The target is a MurR/RpiR family transcriptional regulator from Lactobacillus taiwanensis, possibly a single domain of it: MENIIDKIYGQLNKMLASDQKIGKTIIEDPVKVMNVTIFHLAKRAEVSDASITRFCRNLSLSDFHELKIMLAQSVGRRESESLKKYLRMICKLH

The starting binder is a nanobody (VHH): QVQLVESGGGLVQPGRSLRLSCAASGYDGLIVLMAWYRQAPGKQRELVASILESGSTLYADSVKGRFTISRDNGKNTVYLQMNSLKPEDTAVYYCNVNFSGYWGQGTQVTVSS

Modelled complex:
Amino acid sequence: MENIIDKIYGQLNKMLASDQKIGKTIIEDPVKVMNVTIFHLAKRAEVSDASITRFCRNLSLSDFHELKIMLAQSVGRRESESLKKYLRMICKLH
Amino acid sequence: QVQLVESGGGLVQPGRSLRLSCAASGYDGLIVLMAWYRQAPGKQRELVASILESGSTLYADSVKGRFTISRDNGKNTVYLQMNSLKPEDTAVYYCNVNFSGYWGQGTQVTVSS
Repeated sequence: MENIIDKIYGQLNKMLASDQKIGKTIIEDPVKVMNVTIFHLAKRAEVSDASITRFCRNLSLSDFHELKIMLAQSVGRRESESLKKYLRMICKLH
Repeated sequence: QVQLVESGGGLVQPGRSLRLSCAASGYDGLIVLMAWYRQAPGKQRELVASILESGSTLYADSVKGRFTISRDNGKNTVYLQMNSLKPEDTAVYYCNVNFSGYWGQGTQVTVSS
């Protein structure tokens, strides 16, 4: 299964300028993006709210809510790997 | 405090190779993407190559087939193997994480006969 961050990254060079701004903003801090409103993301990426909706649809997502779900899945997988490293380190200290 | 330390630059003749390295430390958050940029005198900094933790890569058209980006899992270190170097590759090379605003000092690459 391709995670949404990989999908955004793979299309980044082919995106229009507004979509590139959104994609880069997401990659910069995906955890923050999944916790903010569409208005906040649009402001941070310097695009319109409508641009966020179009961006989602260009990724075959229905809306920003679905984008947030996909980001949470991608972040959850990565945090699980980081937690594994942390737990192994703690176990070695004990 | 984020630190990005680039190394491996130098003066080489056209057609030769160099290998750049960059170690990232102190980044608060997930390092999803690592990238190399370059900036020649009087020009804007441009993306050269980028690589996701998954191994997916992107290259600028001007370096495709000559440069190879790679990363070391677990060391937060990115590399750039630069083959068949040309004078137009002359620049200061910078690494970056996550398209962030953090930058190091860079490493100078000069290709001159």

Residues are numbered sequentially along each chain, without an antibody numbering scheme. The site is mostly helical, taking in the target's D6, Y9 and L12, a stretch from K24 to P30, and the more distant R78. The nanobody meets it with all three binding loops, CDR1, CDR2 and CDR3. Every structure here, and every gain, loss or lack of change in affinity, is a computational estimate rather than a measurement. Each round makes one replacement in the working design, the best binder so far.

The first round is L30D, in CDR1. In silico, it should lower affinity for the target. The binder's L30 rests against the target's R78, whereas the aspartate variant cannot be placed on the target with confidence. An acid beside an arginine looks attractive on paper, but arginine also has a hydrocarbon stem and a flat face, which leucine may cover better. L30 stays.

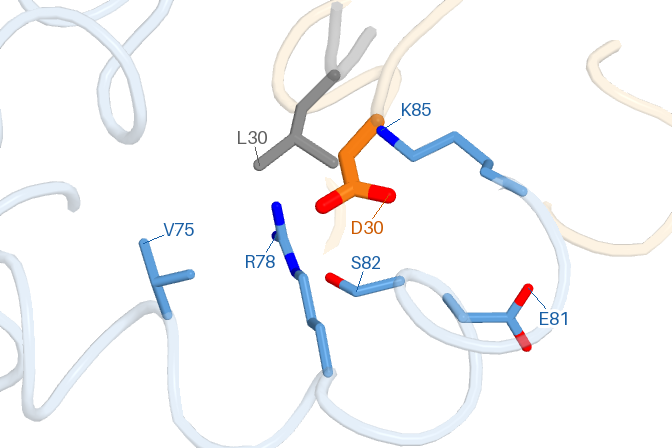
L30D near the target's V75, R78 and E81, with the old side chain in gray, the new one in orange and target residues in blue. These views use one predicted model apiece and draw its polar contacts as dashes; the text counts only contacts that most of the models share.

Under G29R, also in CDR1, predicted affinity goes up. The glycine has no lasting contact with the target, while the arginine lies against the target's loop residue D29. The binder's N98 also gains a hydrogen bond to the backbone of the target's E28. A long, positive side chain plausibly suits this acidic patch, and it displaces no existing contact. G29R joins the working design.

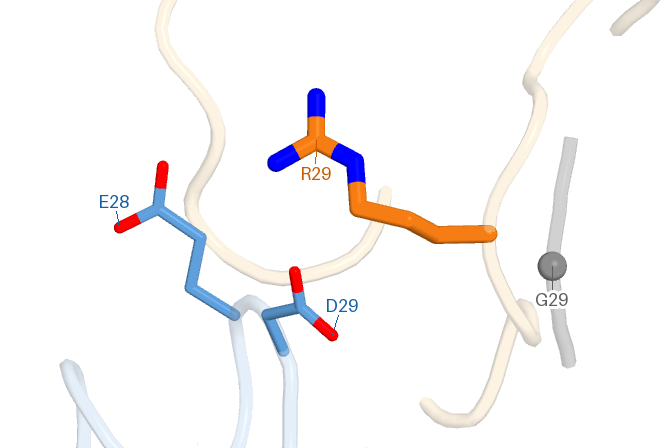
G29R beside the target's E28 and D29.

What N98K does to modelled binding is weaken it. In CDR3, N98 sits against the target's I27 and E28 and hydrogen-bonds to the backbone of both. Lysine gives this up and only grazes the target's Y9. New contacts elsewhere, from binder V32 to target P30 and binder S56 to target D6, do not make up the difference. The short amide seems to fit this backbone in a way that a long amine cannot, so N98 is kept.

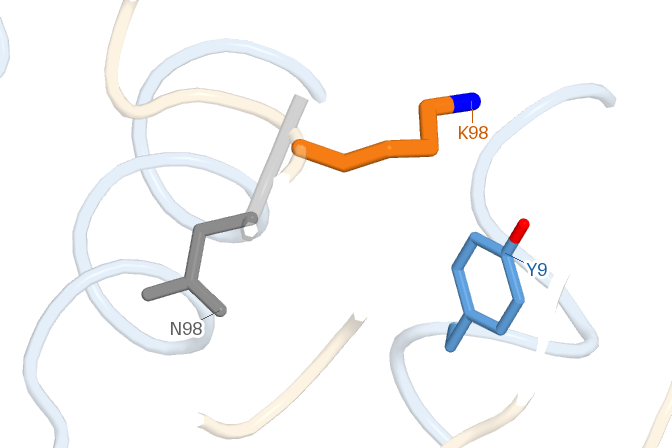
N98K with the target's Y9, the old binder laid onto the new pose.

S50A, in CDR2, is predicted to strongly disfavor complex formation. The serine hydrogen-bonds to the target's Y9, and with alanine no reliable binding arrangement emerges. The two side chains differ only by a hydroxyl, which suggests that this small polar group helps seat the nanobody against the tyrosine. The serine remains.

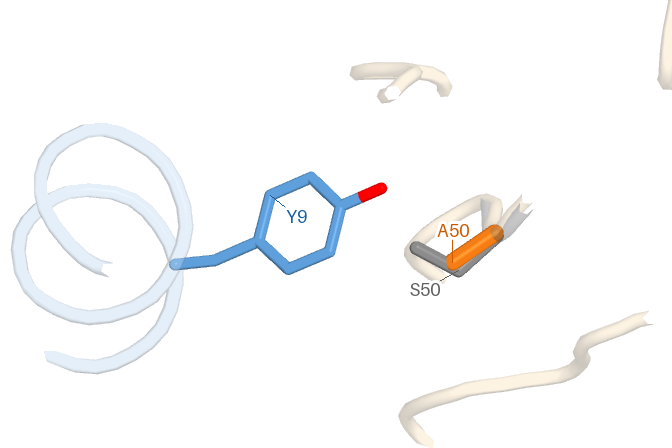
S50A near the target's Y9, the variant laid onto the earlier design's pose.

With V32D, the binder appears to hold the target less tightly in the model. This CDR1 valine nestles against the target's I5 and I27. Aspartate still touches I5 and forms a salt bridge with the target's R78, but the binder's E53 loses its own bridge to that arginine, and N98 loses its bond to the target's I27 backbone. The new ion pair thus merely takes the place of an old one, apparently at the cost of hydrophobic contact. V32 is retained.

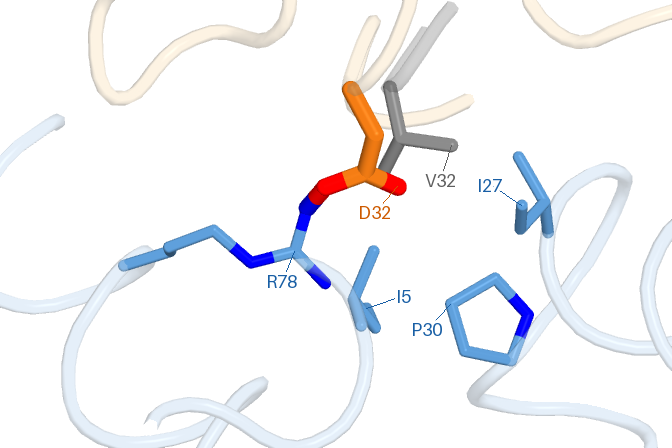
V32D among the target's I5, I27, P30 and R78.

In silico, the S54D variant's affinity falls far below that of the working design. S54, in CDR2, hydrogen-bonds to the target's D6, and the variant has no well-defined pose. Aspartate would normally be unable to donate that bond and would bring a negative charge up to another, a likely source of repulsion. The replacement is dropped.

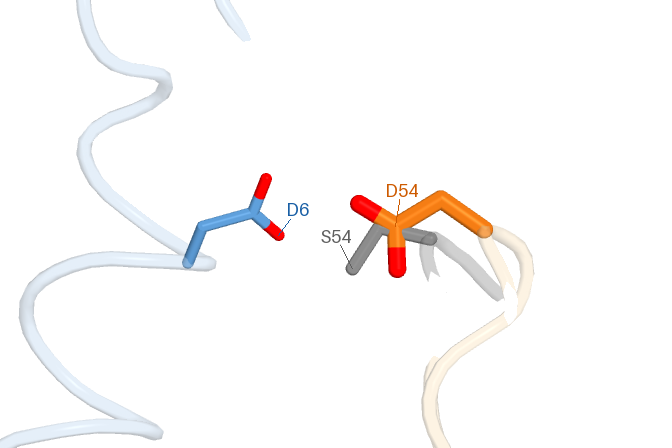
S54D next to the target's D6.

Next is L52F, in CDR2, which by computation should lower affinity sharply. Leucine lies against the target's D6 and Y9, and phenylalanine keeps both while also reaching I5. The surroundings shift, however. The binder's L30 moves from the target's R78 to V75, and the bridge from binder E53 to R78 breaks, although binder V32 and S56 pick up the target's P30 and D6, respectively. The ring may be the wrong shape for this space even though it touches more residues. L52 stays.

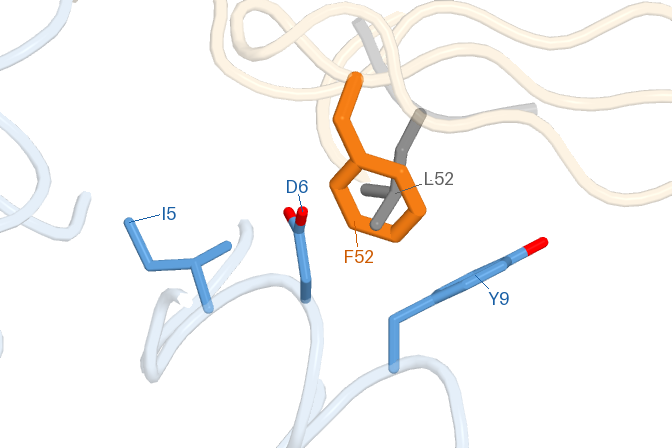
L52F with the target's I5, D6 and Y9.

Under V32A, expected affinity goes down. Alanine only brushes the target's I5 and I27, which valine contacts well, and the binder's L30 comes away from the target's R78. Together with V32D, this suggests that position 32 needs some nonpolar bulk, since both trimming it and charging it carry a cost. The working design keeps valine.

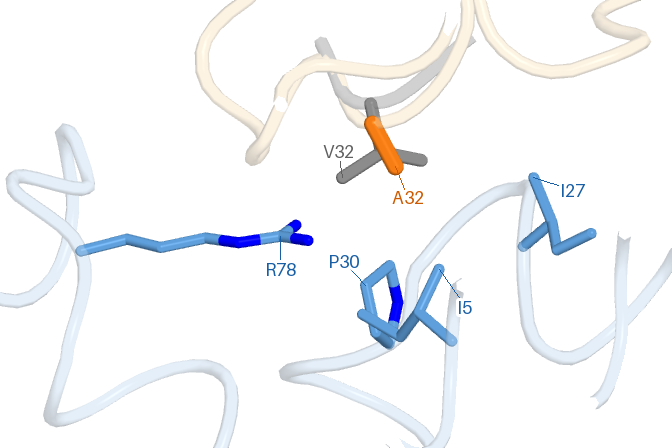
V32A with the target's I5, I27, P30 and R78.

L52H weakens predicted binding by a wide margin. Where leucine covers the target's D6 and Y9, histidine leaves the placement of the whole binder uncertain. Histidine could in principle hydrogen-bond to an aspartate or stack on a tyrosine, but like phenylalanine it is flat and rigid, and it may be a poor substitute for a branched aliphatic side chain. Leucine is kept.

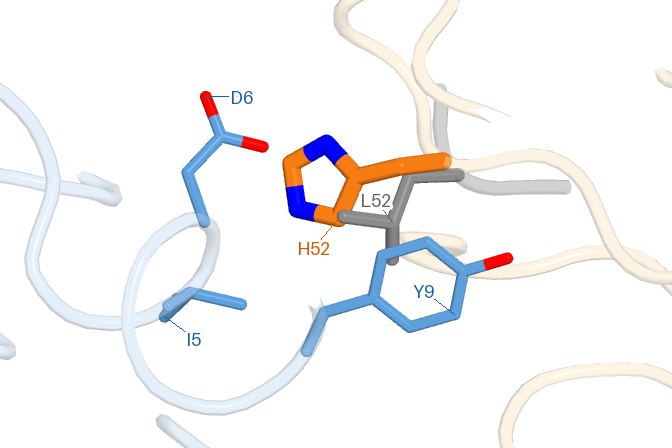
L52H beside the target's I5, D6 and Y9.

S100P, in CDR3, likely disfavors complex formation heavily, according to the modelling. The serine makes only a glancing contact with the target's E28, yet the proline variant yields no trustworthy complex. That contact hardly explains so large an effect. Proline restricts the backbone and removes its amide hydrogen, so it may distort the loop that carries the binder's N98 and F99. S100 remains.

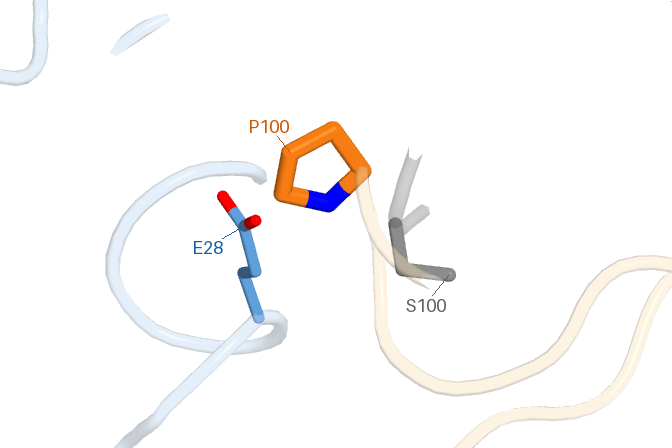
S100P near the target's E28, the variant laid onto the earlier design's pose.

With S50V, the modelled binder appears to bind much less tightly. Serine's hydrogen bond to the target's Y9 is at stake again, and again the variant finds no dependable pose. Alanine is slightly smaller than serine and valine is larger, but neither has a hydroxyl, so the missing polar group is the simplest explanation for both results. S50 is left in place.

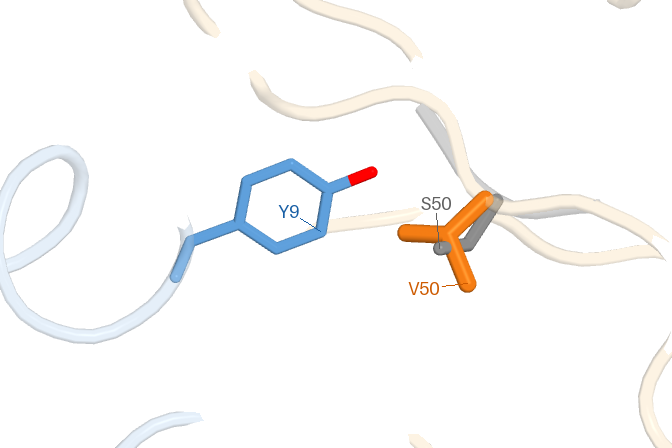
S50V by the target's Y9, the variant laid onto the earlier design's pose.

In silico, the N98A variant's affinity declines steeply relative to the working design. Alanine has no side-chain group to reproduce asparagine's hydrogen bonds to the backbone of the target's I27 and E28, and the complex is no longer predicted with confidence. With lysine also faring worse, the position seems to call for a polar group at just the right reach. Asparagine stays.

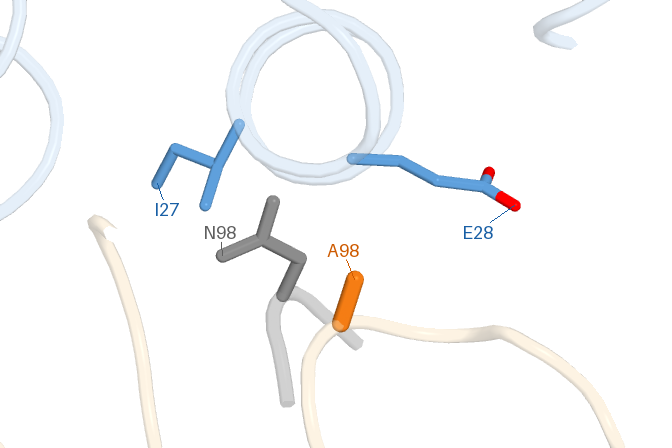
N98A with the target's I27 and E28, the variant laid onto the earlier design's pose.

L33V, in CDR1, is computed to lower affinity greatly. The binder's L33 touches both Y9 and I27 of the target, linking two parts of the site, while the valine variant has no convincing placement. The replacement looks conservative, but valine is a carbon shorter and branches next to the backbone, so it probably cannot span the same gap. L33 is retained.

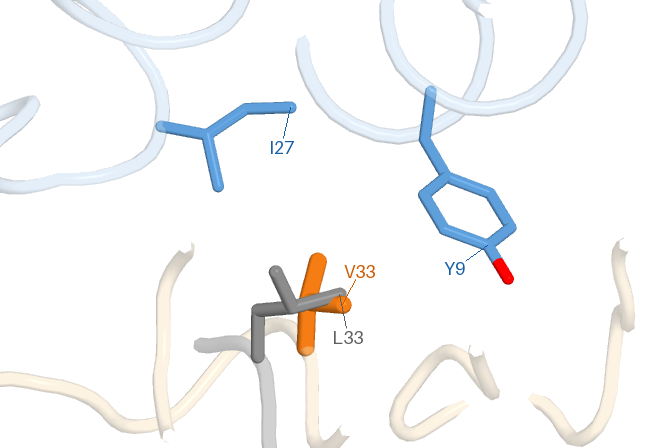
L33V near the target's Y9 and I27.

Under L58Q, in CDR2, predicted affinity goes up substantially. In the working design, leucine simply rests on the target's Y9. Glutamine preserves that contact and adds hydrogen bonds to the backbone of Y9 and to the target's N13, while its own backbone also bonds to Y9. Its methylene groups can still lie against the tyrosine, and its amide can both donate and accept, which probably suits this polar edge of the site. L58Q is carried forward alongside G29R.

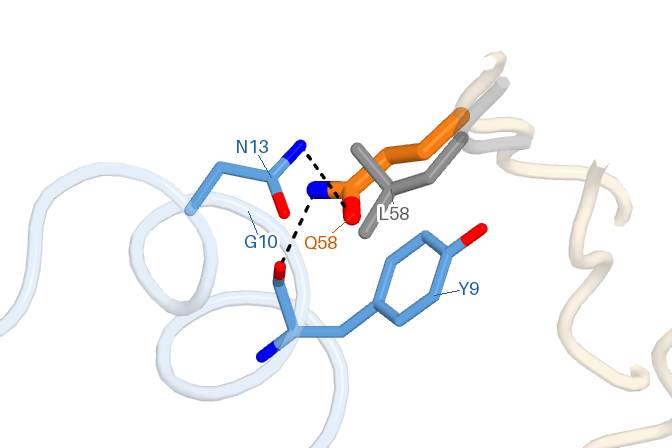
L58Q with the target's Y9, G10 and N13.

What S56L does to computed binding is leave it about as it is. This CDR2 serine touches the target's Y9, and leucine touches both Y9 and D6. The position evidently has room for a larger side chain, but nonpolar surface beside a charged aspartate may offer little in return. With no clear gain, the working design keeps S56.

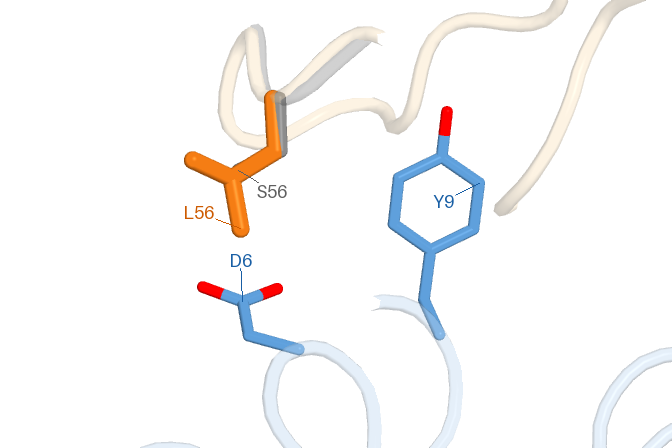
S56L beside the target's D6 and Y9.

L52F, now made in the design that carries Q58, is predicted to disfavor complex formation markedly. As before, phenylalanine adds the target's I5 to leucine's contacts with D6 and Y9. This time the binder's N98 gains a backbone-to-backbone hydrogen bond with the target's E28, and no contact is lost, so the contacts do not explain the drop. Its recurrence points to the ring's fit rather than the earlier broken salt bridge alone. L52 stays.

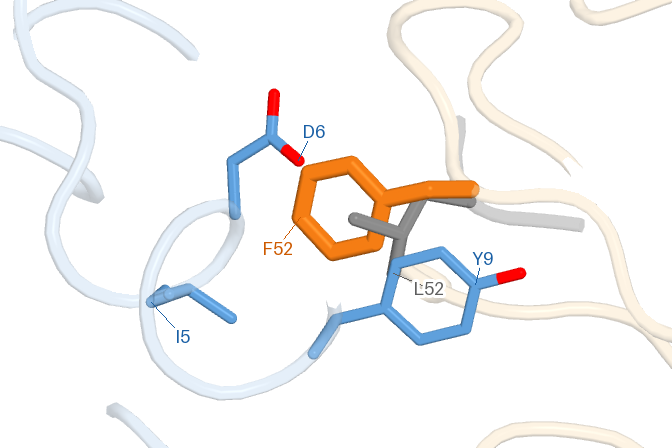
L52F in the Q58 design, with the target's I5, D6 and Y9.

With L52G, the binder appears to bind far less tightly in the prediction. Glycine scarcely reaches the target's D6 and Y9, and a new hydrogen bond from the binder's Q58 to the backbone of the target's G10 does not compensate. Removing the side chain probably leaves a gap and loosens the loop. Since both rings also fare badly, leucine's particular size and shape seem to matter, and it is kept.

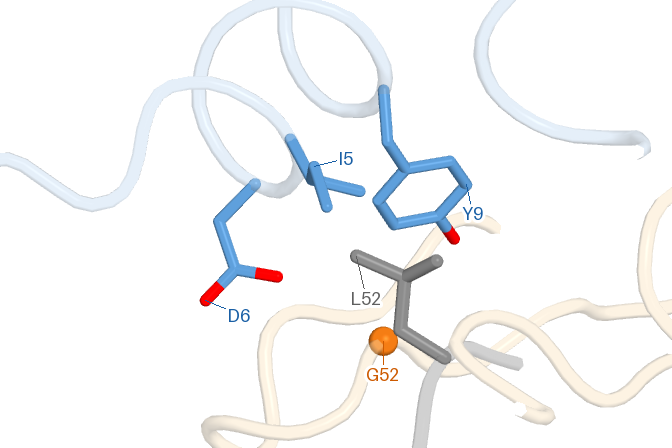
L52G near the target's I5, D6 and Y9.

The best design overall carries G29R and L58Q: QVQLVESGGGLVQPGRSLRLSCAASGYDRLIVLMAWYRQAPGKQRELVASILESGSTQYADSVKGRFTISRDNGKNTVYLQMNSLKPEDTAVYYCNVNFSGYWGQGTQVTVSS

It is predicted to bind much better than the starting nanobody, with moderate confidence in the modelled interface. In this complex, the binder's R29 also forms a salt bridge with the target's E28.

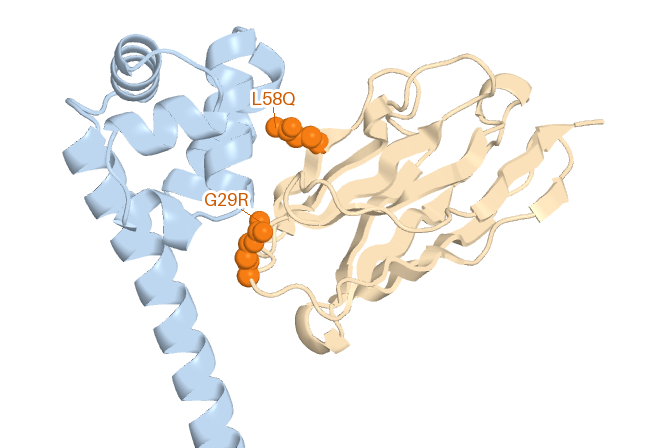
The whole final complex, with the target in pale blue, the binder in pale orange and the side chains that differ from the start as orange spheres.

For this target, the predictions favor a binder built around the target's Y9, with leucines at binder positions 33 and 52 for close packing, a serine hydroxyl at 50, and a glutamine at 58 that also reaches the target's N13. They favor a small hydrogen-bond donor at 54 facing the target's D6, asparagine at 98 against the backbone of its I27 and E28, and arginine at 29 beside its acidic E28 and D29. Binder positions 30 and 32 do best with their original nonpolar side chains, while 56 accepts serine or leucine. The binder's F99, against the target's L12, K24 and I27, and its E53, paired with R78, also take part, though neither is varied here. The predictions argue against aspartate at 30, 32 or 54, rings at 52, shorter side chains at 32, 33 or 52, losing the hydroxyl at 50 or the amide at 98, and proline at 100.